Interviewer: The target is a dinitrogenase iron-molybdenum cofactor biosynthesis domain-containing protein: MLNKKSKKIKSVKIISSGRIAIPAMGKTLDAFVSDSLGRAPFIIIYDVETQKFESCENPGFTLKDGSGLKVSEIILENKATILLTREIGTKAYSVLMKEHIDIHLLNSGGTVNSAIKKFLTDQQ

The starting design is an 86-residue minibinder: ESVLEFLESTFNDFMEAAKNAKSLKELRKIKEKAFEAFEKALEELEDSSSSSSSSSDSDSDDDFDALDYYFQKFMKYYQELRRQLR

Predicted structure:
Amino acid sequence: MLNKKSKKIKSVKIISSGRIAIPAMGKTLDAFVSDSLGRAPFIIIYDVETQKFESCENPGFTLKDGSGLKVSEIILENKATILLTREIGTKAYSVLMKEHIDIHLLNSGGTVNSAIKKFLTDQQ
Amino acid sequence: ESVLEFLESTFNDFMEAAKNAKSLKELRKIKEKAFEAFEKALEELEDSSSSSSSSSDSDSDDDFDALDYYFQKFMKYYQELRRQLR
């Protein structure tokens, strides 16, 4: 057994905790992932450990400017540690990276649920 | 050199560096350097758009769109390479 504590666990790359933010077109995991981060009407927050989720309305989808910064605030306020999104601008990326959010870009659409499952499977 | 040409050259340079990375550690360092370059470009675009009405002010949104396009394209490629080296 490694006496380096959790070093062996980290090399297996198992995601067992954390809160995942996903921009979505609706309030449930069956909603489609939004093609935009800042203009998504909802942000889904999924807790990996409990497998429960919340939805947050994103008032920023109506903003002409600053929607990426507004959605970043929502993500941070909801204690997300991971963001799955199809799109992210440089400014929003900068803010979230400095707050240590793990950002993953999705290649395709699909439902929030399918994106979460694929992400968790790919981490193994 | 125009903003678009700078972004394209920067993107191509970092794409080539990432393609040649031989470890996850090298790839992560290249991503960090690429992000720093994109962040600097963003700062320069913000400075020029706030202080000047000259030199293609009507094209400034196109420059921000180009920045985000190349940034996202690089980050998606980086993610693919990271999966391959894992």

Where do they meet?

Designer: The binder's second and third helices cover the target helix carrying Thr90, Lys91, Tyr93 and Ser94, the preceding loop, and a strand bearing His104 and Leu105. All structures and binding changes here are computed predictions, not laboratory measurements.

Interviewer: Take binder mutations F38L and M75L. Phe38 grazes target Thr90, and Met75 rests against Tyr93.

Designer: The design ranks lower, with no reliable placement on the target. Leucine may fill either space poorly.

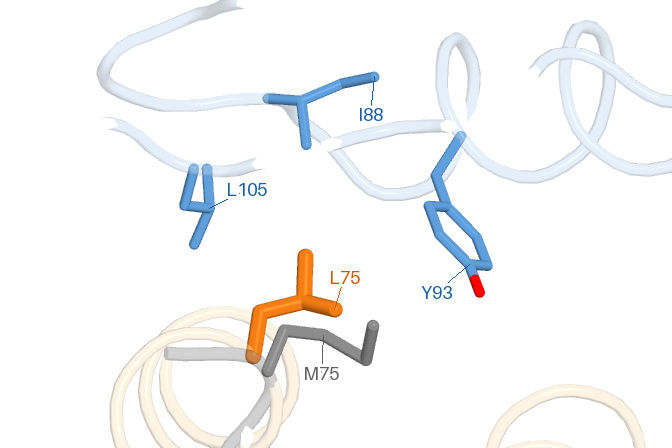
M75L beside Ile88, Tyr93 and Leu105, with old side chain gray, new orange and target residues blue. Only one of the repeated predictions is pictured each time, with dashes for its possible hydrogen bonds; the text follows the consensus of the predictions, so the two can differ.

Interviewer: What about K31R and E46T? Lys31 brushes target Tyr93 and Met97; Glu46 forms a salt bridge with Lys91.

Designer: The predicted effect is negative, and the pose uncertain. Threonine cannot replace that charge pair, which may contribute.

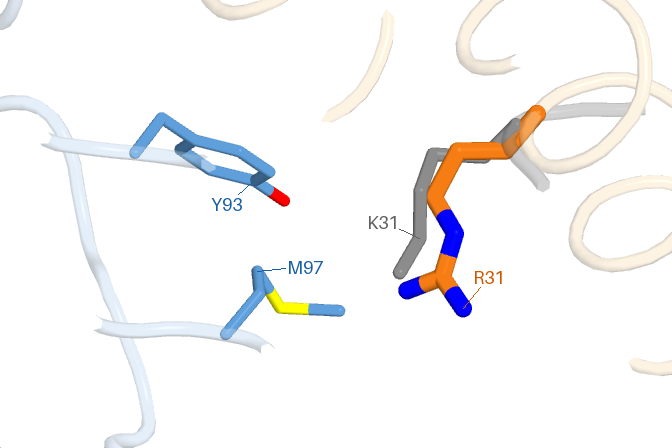
K31R overlaid on the earlier pose, near Tyr93 and Met97.

Interviewer: And L42Q with K76T? Leu42 lies against target Thr90 and Lys91, Lys76 against Leu105.

Designer: They are predicted to be neutral, so the start stays. Gln42 hydrogen-bonds to Thr90 and still meets Lys91, while Thr76 only skims Leu105. Binder Asp68 loses its hydrogen bonds to Thr90, suggesting they are dispensable.

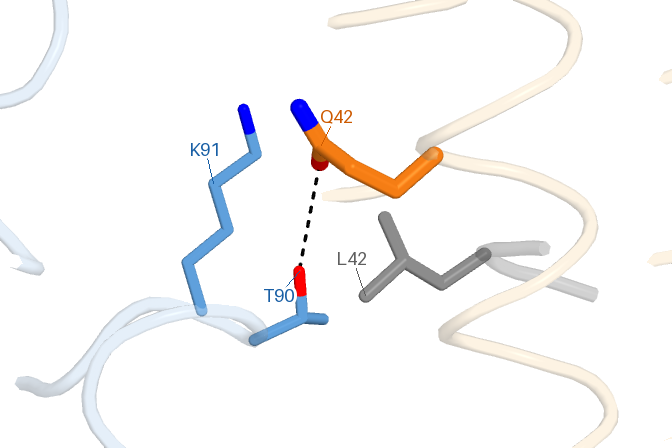
L42Q beside Thr90 and Lys91.

Interviewer: Next come L67N and Q72N. Leu67 contacts target Thr90; Gln72 meets Glu87 and Ile88, hydrogen-bonding to the latter's backbone.

Designer: This ranks far higher and becomes the working design. Asn67 hardly reaches Thr90, while Asn72 keeps the Glu87 contact and the backbone bond. The shorter amide may hold the loop more snugly, though neither mutation can be credited alone.

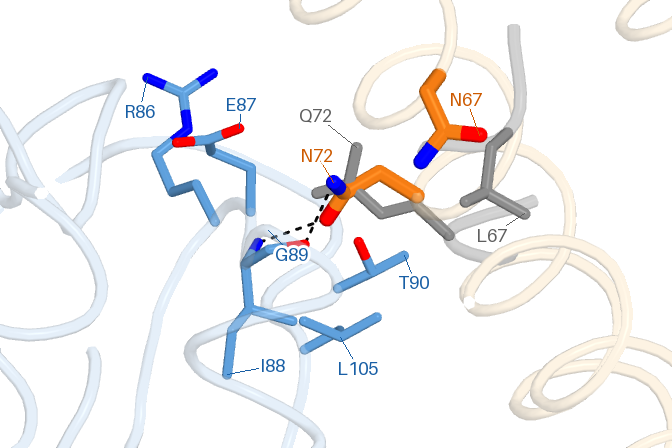
Q72N and L67N with target residues Arg86 through Thr90 and Leu105.

Interviewer: What of D57R and D68T? Asp57, in a loop, has no lasting target contact; Asp68 now just grazes Gly89 and Thr90.

Designer: The predicted effect is strongly positive, and both join the working design. Arg57 makes no stable contact, and Thr68 merely brushes target Glu87 and Ile88. Contacts explain little, but shedding negative charge near Glu87 may ease repulsion.

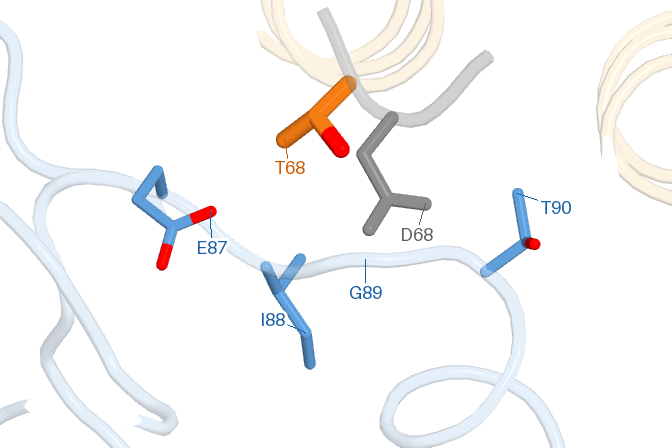
D68T beside Glu87, Ile88, Gly89 and Thr90.

Interviewer: Consider L42A and F71L. Leu42 leans on target Lys91; Phe71 covers Gly89, Thr90 and Tyr93.

Designer: That ranks far lower. Ala42 gives up Lys91, and Leu71 loses Gly89. Glycine leaves the backbone exposed, which a broad ring probably covers better.

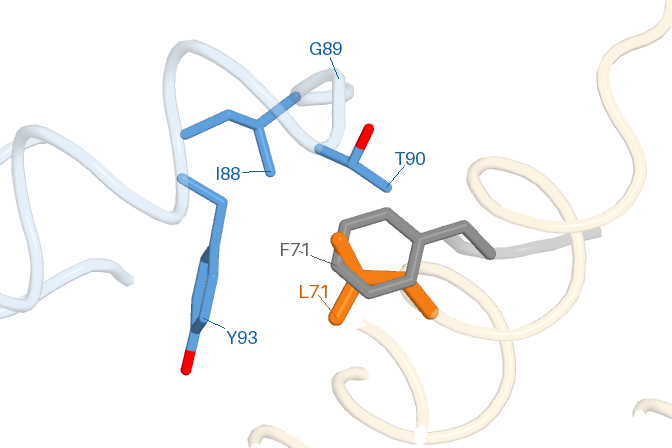
F71L with Ile88, Gly89, Thr90 and Tyr93.

Interviewer: How about T68D with M75L? Thr68 brushes target Glu87 and Ile88; Met75 sits against Tyr93.

Designer: The design is much less likely to bind, by the model. Leu75 keeps Tyr93 and adds Leu105, while Asp68 skims Gly89 and Thr90. The restored charge could be responsible, or leucine's branched shape.

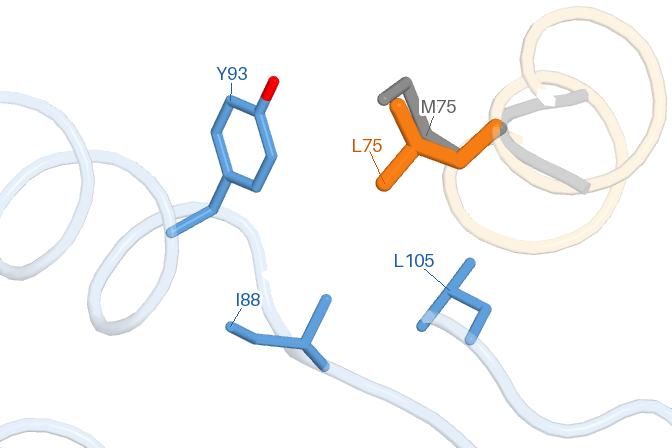
M75L among Ile88, Tyr93 and Leu105.

Interviewer: Then F35Q and Q79F? Phe35 spans target Thr90, Tyr93 and Ser94. Gln79 contacts His104 and Leu105, hydrogen-bonding to the Leu105 backbone.

Designer: They are predicted to be strongly deleterious. Gln35 retains only Tyr93, and Phe79 only Leu105. Phenylalanine's side chain cannot hydrogen-bond, so the strand's backbone probably loses a useful partner.

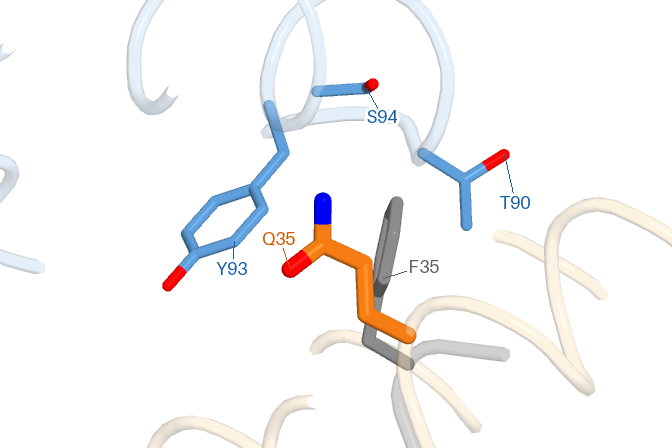
F35Q facing Thr90, Tyr93 and Ser94.

Interviewer: M15K and S23T change the first helix and a loop, where neither residue steadily touches the target.

Designer: The design ranks much lower. The replacements make no lasting contact either, though binder Lys76 loses a hydrogen bond to target Arg86, and Gln79 loses His104. The cause is unclear; Lys15 might disturb the binder's own packing.

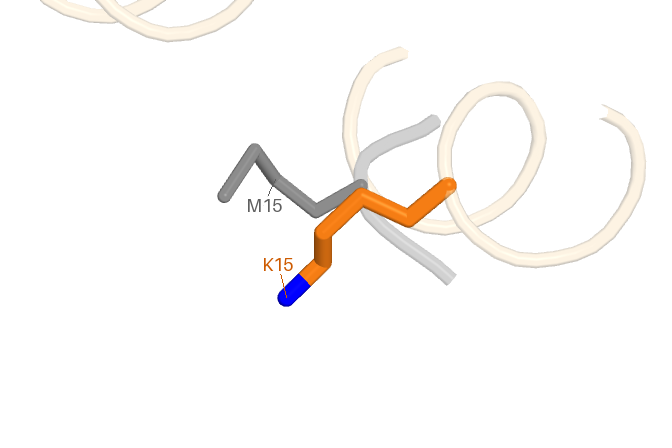
M15K, with no target residue close enough to draw.

Interviewer: And K31F with E39R? Lys31 now hydrogen-bonds to target Tyr93; Glu39 lightly touches Thr90 and Ser94.

Designer: The predicted effect is strongly negative. Phe31 lies against Tyr93, Arg39 grazes Ser94, and binder Leu42 loses Lys91. Arginine may be unwelcome near the target's lysines.

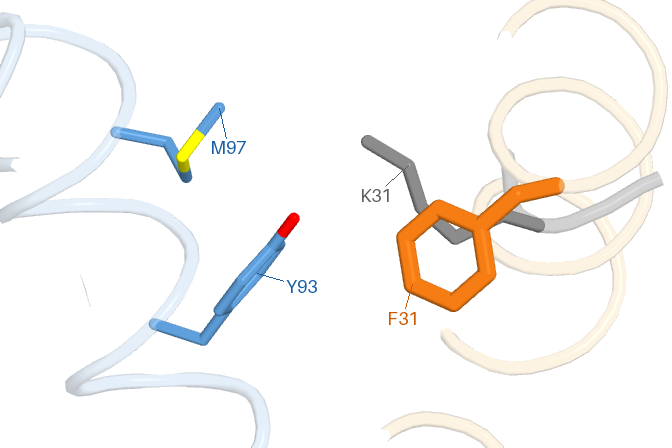
K31F near Tyr93 and Met97.

Interviewer: F35A and E46I alter the ring over target Thr90, Tyr93 and Ser94, and the partner of Lys91.

Designer: This ranks lower. Ala35 keeps only Tyr93, and Ile46 has no stable contact. Binder Glu43 takes over the salt bridge, perhaps cushioning the loss.

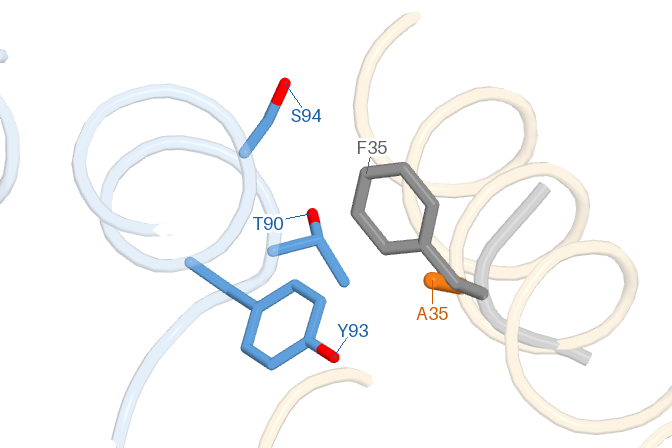
F35A with Thr90, Tyr93 and Ser94.

Interviewer: What about M75Q and Q79N? Met75 meets target Tyr93, and Gln79 bonds to the Leu105 backbone.

Designer: Binding is much less likely, by the model, and no dependable pose emerges. Glutamine may be too polar against the ring, or asparagine too short to reach the strand.

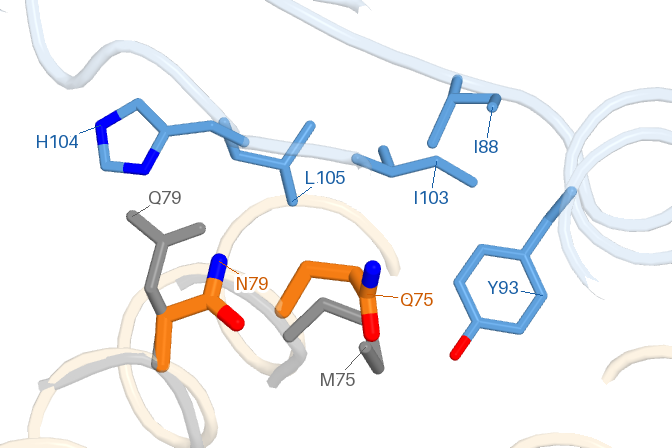
Q79N and M75Q overlaid on the earlier pose, with Ile88, Tyr93, Ile103, His104 and Leu105.

Interviewer: K31M and L42M replace the hydrogen-bond donor to target Tyr93 and the leucine against Lys91.

Designer: The pair is predicted to be neutral, and the working design stands. Met31 nestles against Tyr93, while Met42 just reaches Thr90. Binder Lys76 also loses its bond to target Arg86, so neither lysine's hydrogen bond seems essential.

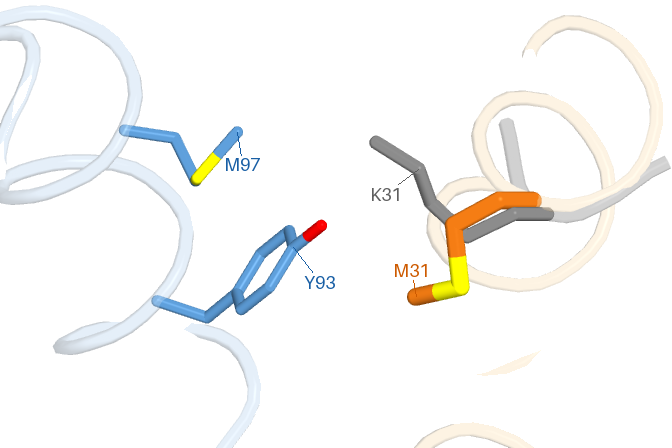
K31M beside Tyr93 and Met97.

Interviewer: And L42Q with N72M? Leu42 contacts target Lys91; Asn72 touches Glu87 and bonds to the Ile88 backbone.

Designer: It ranks far lower, with the placement unresolved. Gln42 is tolerated in an earlier pairing, so suspicion falls on Met72, which lacks the amide for that bond.

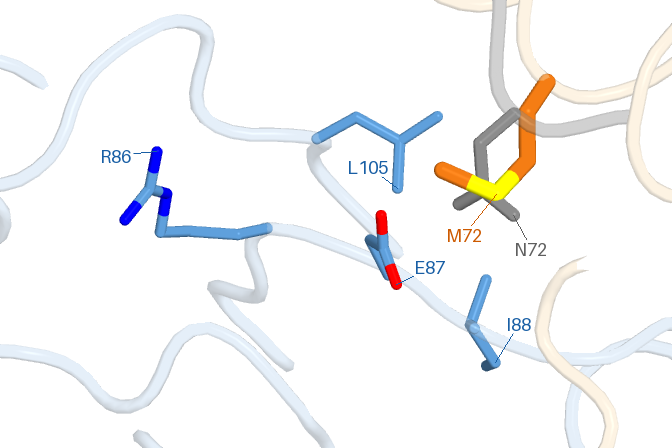
N72M near target Arg86, Glu87, Ile88 and Leu105.

Interviewer: L42W and Q79S change the residues against target Lys91 and the His104–Leu105 strand.

Designer: They are predicted to be highly deleterious. Trp42 still meets Lys91, but Ser79 has no lasting contact. Serine is probably too short, although tryptophan's bulk could also matter.

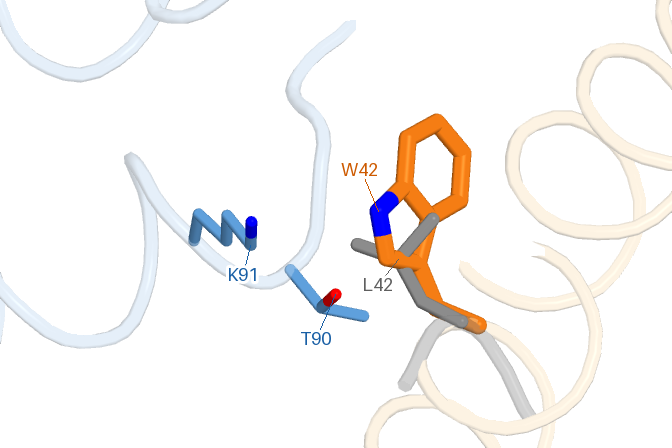
L42W beside Thr90 and Lys91.

Interviewer: What of F35Y and F71L? Both phenylalanines touch target Thr90 and Tyr93.

Designer: The predicted effect is strongly negative, and the model cannot place the binder reliably. The added hydroxyl may crowd the target helix, or Leu71 may cover too little.

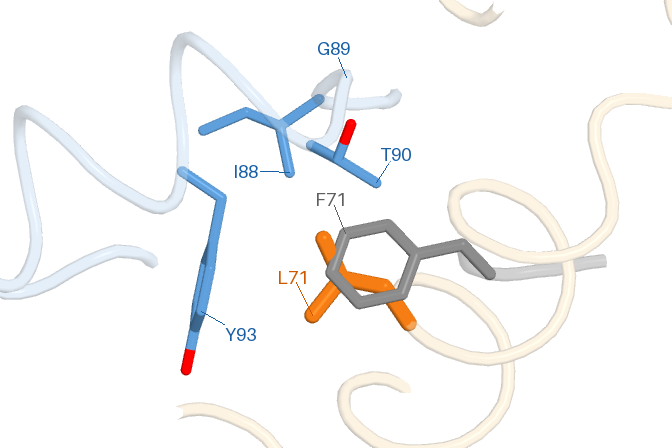
F71L near Ile88, Gly89, Thr90 and Tyr93.

Interviewer: Take K31I and F35L. Both original residues contact target Tyr93, Lys31 through a hydrogen bond.

Designer: The design ranks much lower and lacks a trustworthy pose. Branched aliphatic side chains may fit this face less well than a flexible chain and a flat ring.

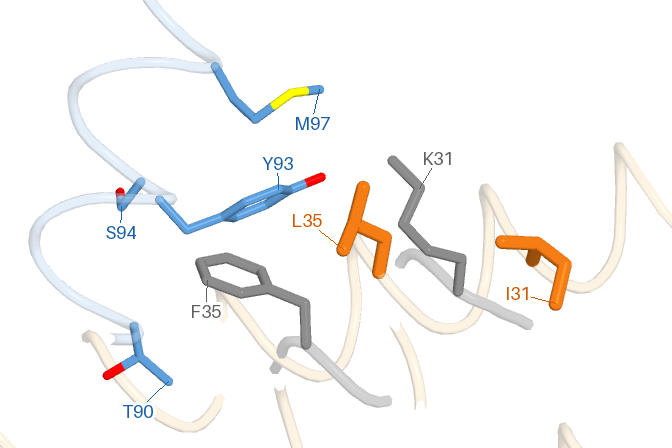
F35L and K31I with Thr90, Tyr93, Ser94 and Met97.

Interviewer: And F38I with E39S? Both originals graze target Thr90, and Glu39 also Ser94.

Designer: This is far less likely to bind, by the model, and the pose is doubtful. Such light contacts don't explain it; both replacements favor helices less, which might unsettle the binder's second helix.

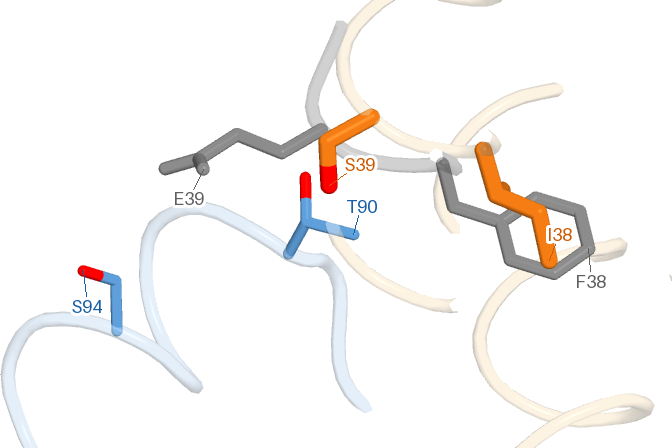
F38I and E39S overlaid on the earlier pose, near Thr90 and Ser94.

Interviewer: How do F35M and E46Y fare? Phe35 covers target Thr90, Tyr93 and Ser94; Glu46 pairs with Lys91.

Designer: The design ranks lower. Met35 keeps Tyr93 and Ser94 but loses Thr90, and Tyr46 finds no steady partner. Reduced coverage and the missing salt bridge could both contribute.

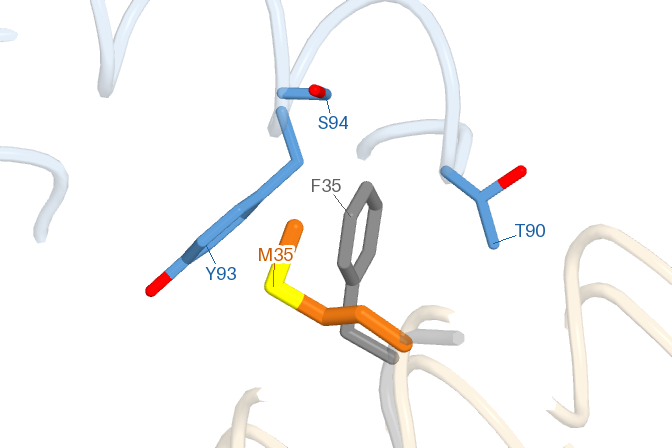
F35M against Thr90, Tyr93 and Ser94.

Interviewer: Which design is best overall?

Designer: The one carrying D57R, L67N, D68T and Q72N, which ranks far above the start and has a confidently predicted interface: ESVLEFLESTFNDFMEAAKNAKSLKELRKIKEKAFEAFEKALEELEDSSSSSSSSSRSDSDDDFDANTYYFNKFMKYYQELRRQLR

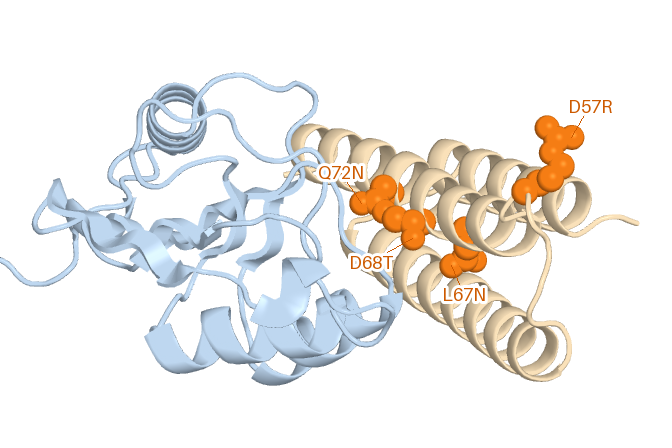
The final complex, target pale blue and binder pale orange, with changed side chains as orange spheres.

Interviewer: So what does this target want?

Designer: The predictions favor a hydrophobic patch of binder Phe35, Phe71 and Met75 around target Tyr93, with both rings also covering Thr90. Beside it, they favor amides that reach the target backbone: Asn72 to Ile88, and the longer Gln79 to Leu105. Binder Glu46 suits target Lys91, and the best design has small, uncharged polar residues at 67 and 68. Binder positions 31, 42 and 76 tolerate some substitutions.

The predictions argue against shrinking the phenylalanines, losing either backbone bond, restoring the acid at 68, or assuming that residues with little contact are free to change. Since mutations come in pairs, each single-position preference remains an inference.